# Side-chain swaps in a minibinder against ribosomal protein bL9

The target is the bacterial large ribosomal subunit protein bL9.

Target sequence: MKVILLEPLENLGDVGQVVDVKPGYARNYLLPRGLAVLATESNLKALEARIRAQAKRLAERKAEAERLKEILENLTLTIPVRAGETKIYGSVTAKDIAEALSRQHGVTIDPKRLALEKPIKELGEYVLTYKPHPEVPIQLKVSVVAQE

Starting binder: SEPERSLMIYLGVLIIRMDQSRDPAEQEELARQIREAAAKLPEPSKRQVQRALRDMMREGAAPNVLRLAREIIDFLDRLIQ

Every structure and binding outcome here comes from prediction, and none has been measured.

## The middle of the binder's first helix

The first candidate makes the swap V13->K in the starting binder, our initial reference. V13 rests against the target's helical residues L44 and L47. The swap is predicted to weaken binding, and the model cannot place the binder reliably. Burying a charge against leucines is probably costly, so valine stays.

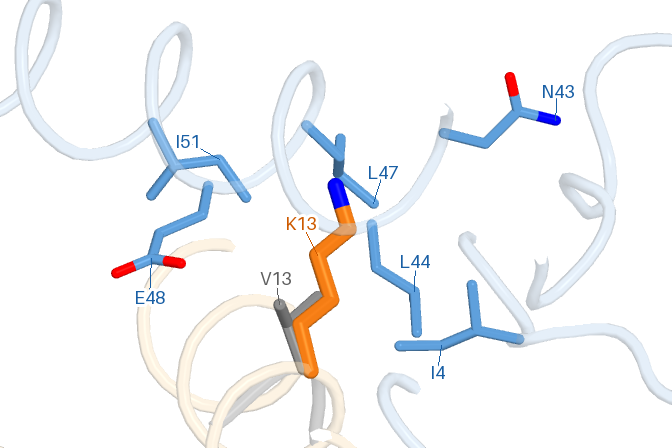
V13->K laid onto the reference pose near target L44 and L47, with the old side chain gray, the new one orange and target residues blue. Throughout, dashed lines are the polar contacts of just the one model drawn; the discussion ignores those that don't recur across predictions.

Next comes I16->W, where the isoleucine touches target V18, on a strand, and L44. Predicted affinity is essentially unchanged. Tryptophan reaches the same partners, apparently gaining nothing from its size, and is not kept.

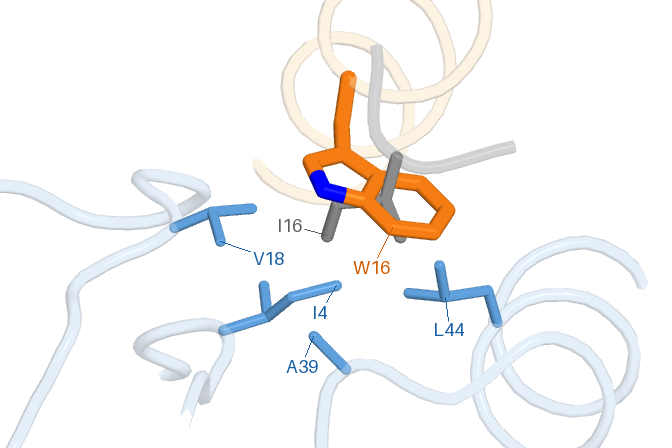
I16->W beside target I4, V18, A39 and L44.

## Along the target's helix

S6->L changes a serine near the start of the binder's first helix that only grazes target I51 and Q54. Predicted affinity rises sharply. Leucine lies against target I51, Q54 and A55, probably covering surface that serine is too small and polar to use. Elsewhere, binder E2 meets target L58, and binder R5 and Q20 hydrogen-bond to the backbone of target L6 and A39, respectively, while binder Y10 leaves target I51. This candidate becomes the reference.

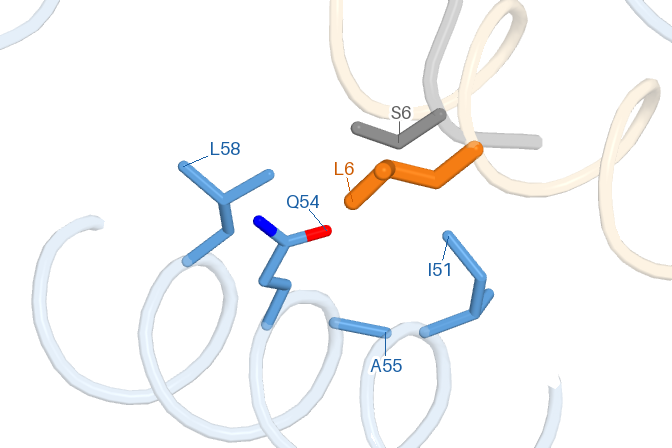
S6->L with target I51, Q54, A55 and L58.

I16->A shortens a side chain that now contacts target I4, V18 and L44. By the model, this candidate is more likely to bind. Alanine retains only L44, while binder P3 picks up target L58. The local contacts do not explain the gain, though a small residue may let the whole helix settle better. The swap is carried forward.

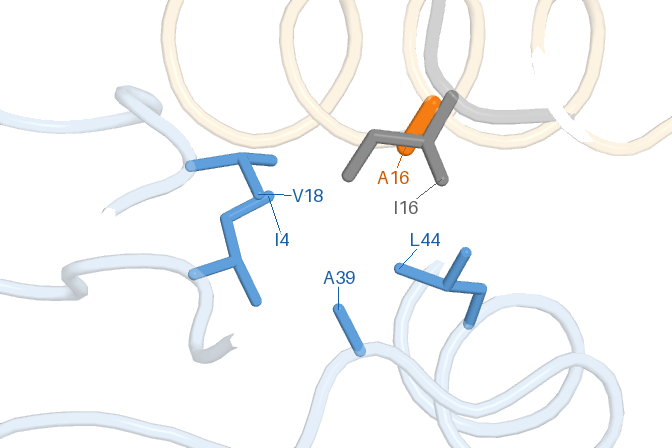
I16->A facing target I4, V18 and L44.

R17->F replaces an arginine that lies along target L44 and K45, close to the like charge of K45, and forms a salt bridge with target E48. The swap is computed to be unfavorable. Phenylalanine sits against target T40, E41 and L44, and the binder shifts, making some new contacts but losing those with target A55 and L58. Loss of the salt bridge is a likely cause, and arginine stays.

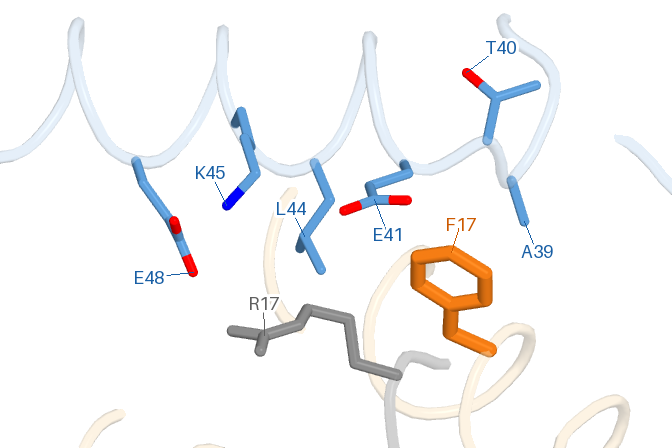
R17->F among target T40, E41, L44, K45 and E48.

In A16->Y, the outgoing alanine touches only target L44. Predicted affinity falls. Tyrosine adds target V18, but binder R17 leaves target L44, Q20 loses its backbone hydrogen bond, and binder E59 loses a salt bridge to target K2. Bulk here seems to hinder the fit of the rest of the binder, so alanine remains.

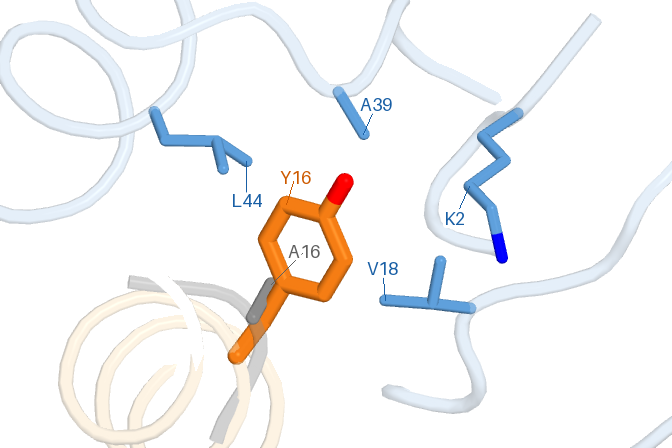
A16->Y near target K2, V18, A39 and L44.

R17->W puts tryptophan in place of the arginine that spans target L44, K45 and E48. This is predicted to weaken binding greatly, and no dependable pose emerges. Like phenylalanine, tryptophan cannot pair with the charge of E48, and its larger ring may be harder to accommodate. The reference stands.

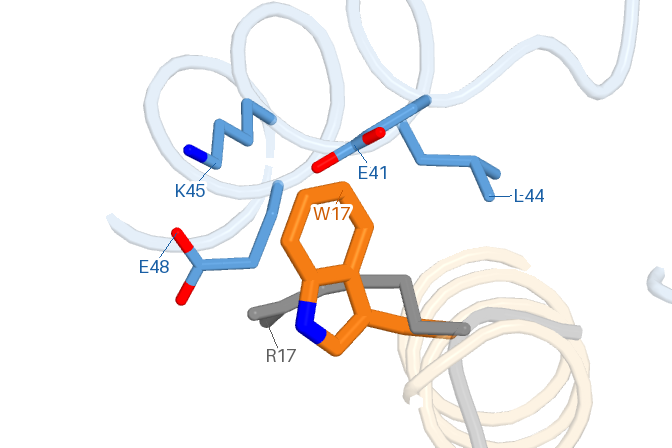
R17->W with target E41, L44, K45 and E48.

## The flanks of the binder's first helix

The next candidate combines R5->Y and Y10->Q. Binder R5 touches target V15 and hydrogen-bonds to the backbone of target L6, both in loops, while Y10 contacts target E48 and hydrogen-bonds to R52. Predicted affinity holds level. Y5 keeps the arginine's contacts and also leans on target L6, whereas Q10 only brushes target I51. The swaps could each be neutral or could cancel, and neither is kept.

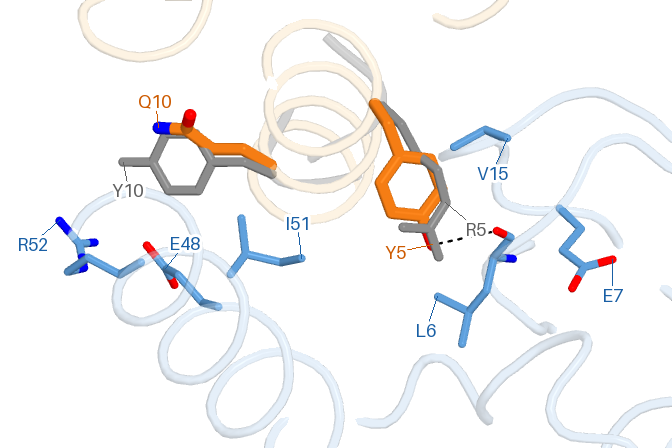
R5->Y and Y10->Q with target L6, V15, E48, I51 and R52.

Q20->M replaces the glutamine that hydrogen-bonds to the backbone of target A39. The swap is computed to be about neutral. Methionine instead lies against target T40 and E41, and binder A16 loses touch with target L44. The new packing may simply offset what is lost, and the reference is unchanged.

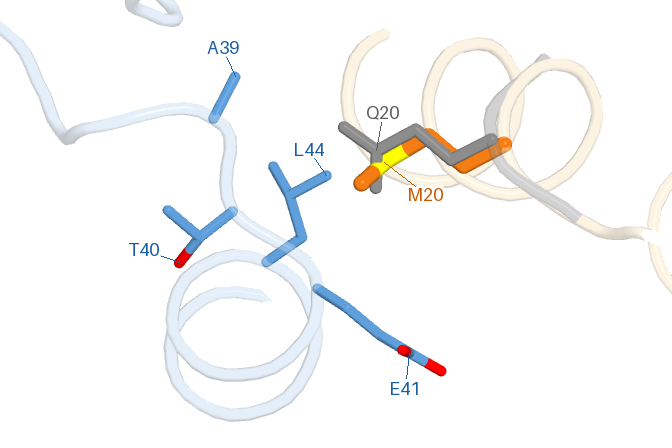
Q20->M beside target A39, T40, E41 and L44.

Y10->L and Q20->L arrive together, replacing the tyrosine at target E48 and R52 and the glutamine at target A39. The pair is predicted to strengthen binding. Both old hydrogen bonds disappear: L10 nestles against target E48 and R52, and L20 against E41. Binder V13 also reaches target E48, and Q33, on the binder's second helix, hydrogen-bonds to target R52. Charged side chains have nonpolar stems, which the leucines plausibly cover. Neither swap can be credited alone, and both enter the reference.

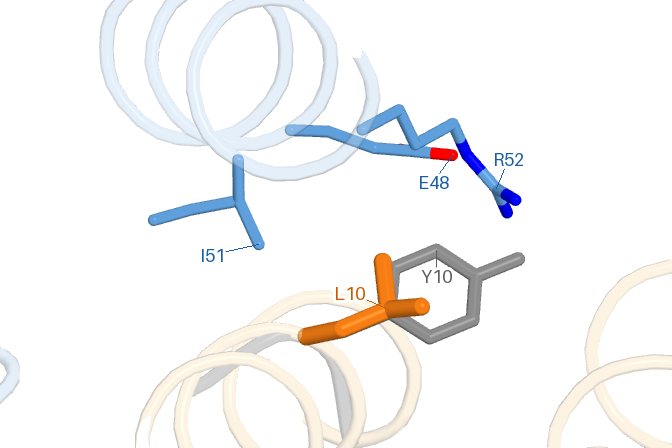
Y10->L with target E48, I51 and R52.

## The target's strands and loops, and the binder's third helix

Another paired candidate carries I9->L and Q48->N. Binder I9 sits among target L6, V15, L47 and I51, and Q48, on the third helix, touches target D14. The model finds binding about as likely as before. L9 keeps all those partners except L47, N48 has no lasting contact, and binder E26 comes near the like charge of target E41. The hydrophobic patch appears to accept either isomer, but neither swap is adopted.

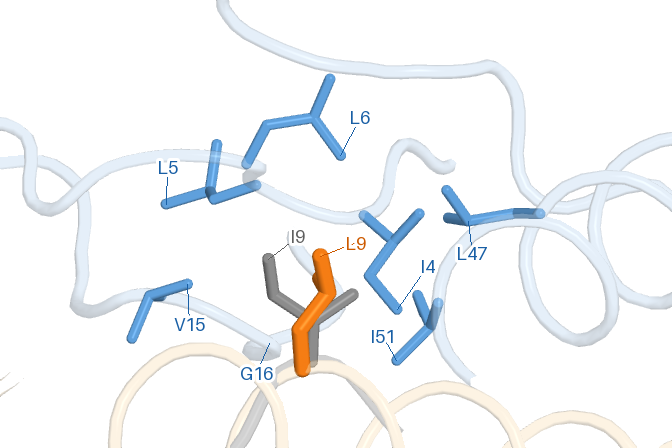
I9->L amid target L6, V15, L47 and I51.

E59->Q removes the charge from a third-helix residue that forms a salt bridge with K2 on a target strand. Predicted affinity hardly moves. Glutamine makes only glancing contact with K2, suggesting that this bridge contributes little, perhaps because water competes for it. The reference keeps E59.

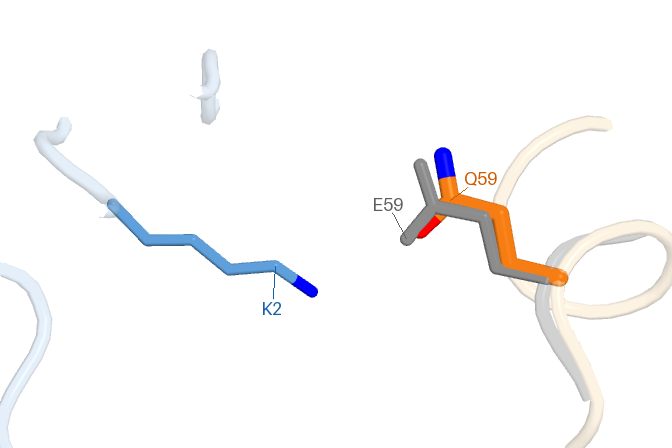
E59->Q opposite target K2.

## Around the binder's first helix and its neighbors

I15->L alters a first-helix residue with no persistent target contact. The computed effect is negligible. Leucine also stays clear of the target, and is not kept. The bridge from binder E59 to target K2 disappears, again suggesting that it is dispensable.

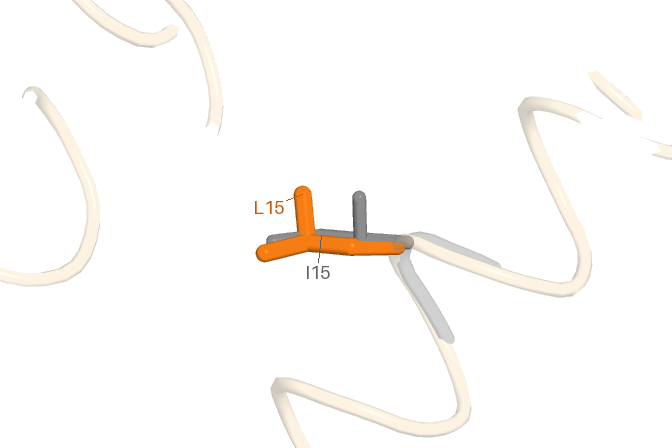
I15->L, with no target residue close enough to be drawn.

R17->A trims away the side chain that runs along target L44 and K45 and pairs with E48. The candidate is far less likely to bind, by the model, which finds no convincing placement for it. Since a small residue and both aromatic ones all fare worse, excess bulk cannot be the whole explanation. Arginine's combination of reach and positive charge probably matters, and it stays.

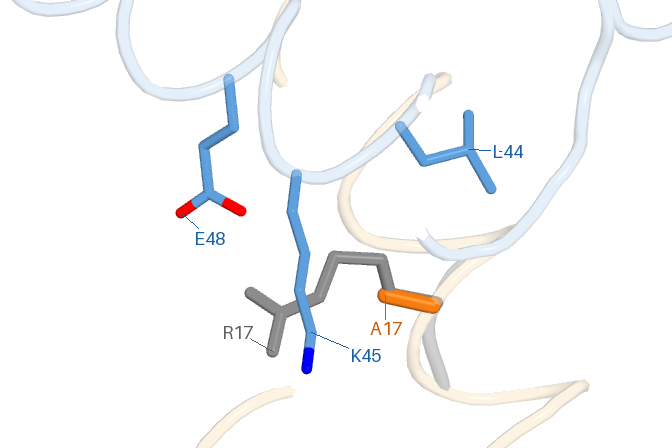
R17->A laid onto the reference pose beside target L44, K45 and E48.

Q48->H changes the binder glutamine that rests on the target's loop residue D14. Predicted binding is much the same. Histidine scarcely reaches D14, which, as with asparagine earlier, suggests a minor contact. Glutamine is retained.

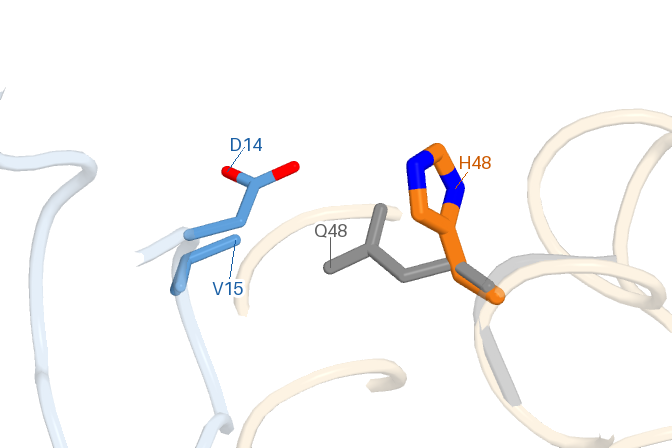
Q48->H near target D14 and V15.

L20->I moves the branch point of the side chain lying against target E41. The swap is computed to make no real difference. Isoleucine holds the same contact, so the exact shape seems unimportant, and leucine remains.

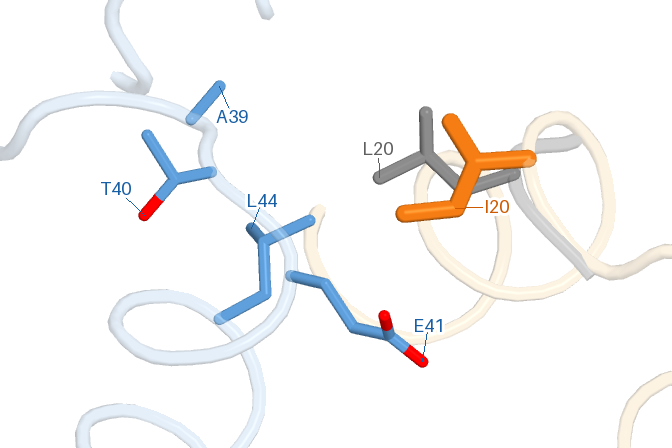
L20->I with target A39, T40, E41 and L44.

M8->Q puts a polar side chain where methionine touches target V15. Predicted affinity stays about where it was. Glutamine only skims target V15 and G16, while binder V13 gains contact with target I4. The methionine contact is probably small or easily offset, and the swap is not taken up.

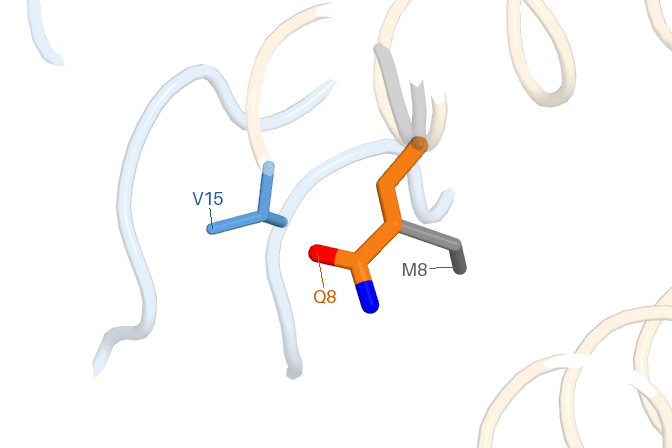
M8->Q beside target V15.

## The interface as a whole

The best design in the series carries S6->L, Y10->L, I16->A and Q20->L. Its interface is modelled with confidence, and it is predicted to be far more likely to bind than the starting binder.

Final binder: SEPERLLMILLGVLIARMDLSRDPAEQEELARQIREAAAKLPEPSKRQVQRALRDMMREGAAPNVLRLAREIIDFLDRLIQ

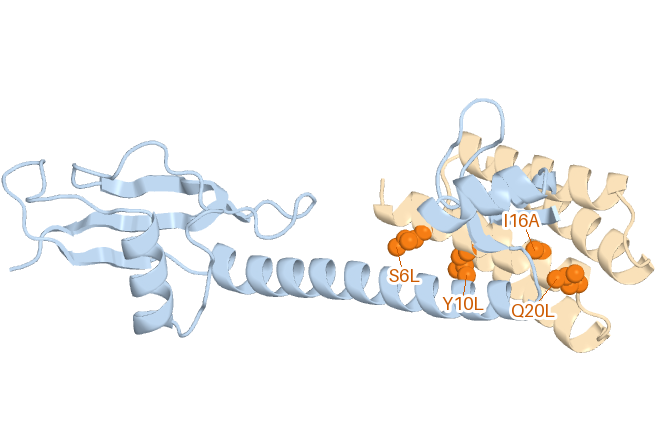
The final complex, with the target pale blue, the binder pale orange and the side chains that differ from the start as orange spheres.

The predictions favor a binder whose first helix lays a largely aliphatic face along the target's helix from E41 to L58. Leucine at binder position 6, against target I51, Q54 and A55, gives the clearest gain. Isoleucine or leucine at 9 and valine at 13 cover the neighboring hydrophobic surface. Position 16 does best with a small alanine, and position 17 with an arginine that can reach target E48. Leucines at 10 and 20 are favored as a pair, with isoleucine serving equally at 20.

Binder positions 8, 15, 48 and 59 tolerate the swaps tried, as does position 5 in its one paired test. The changes to avoid, by the model, are lysine at 13, a return to serine at 6, bulky side chains at 16, and trading the arginine at 17 for alanine or an aromatic ring.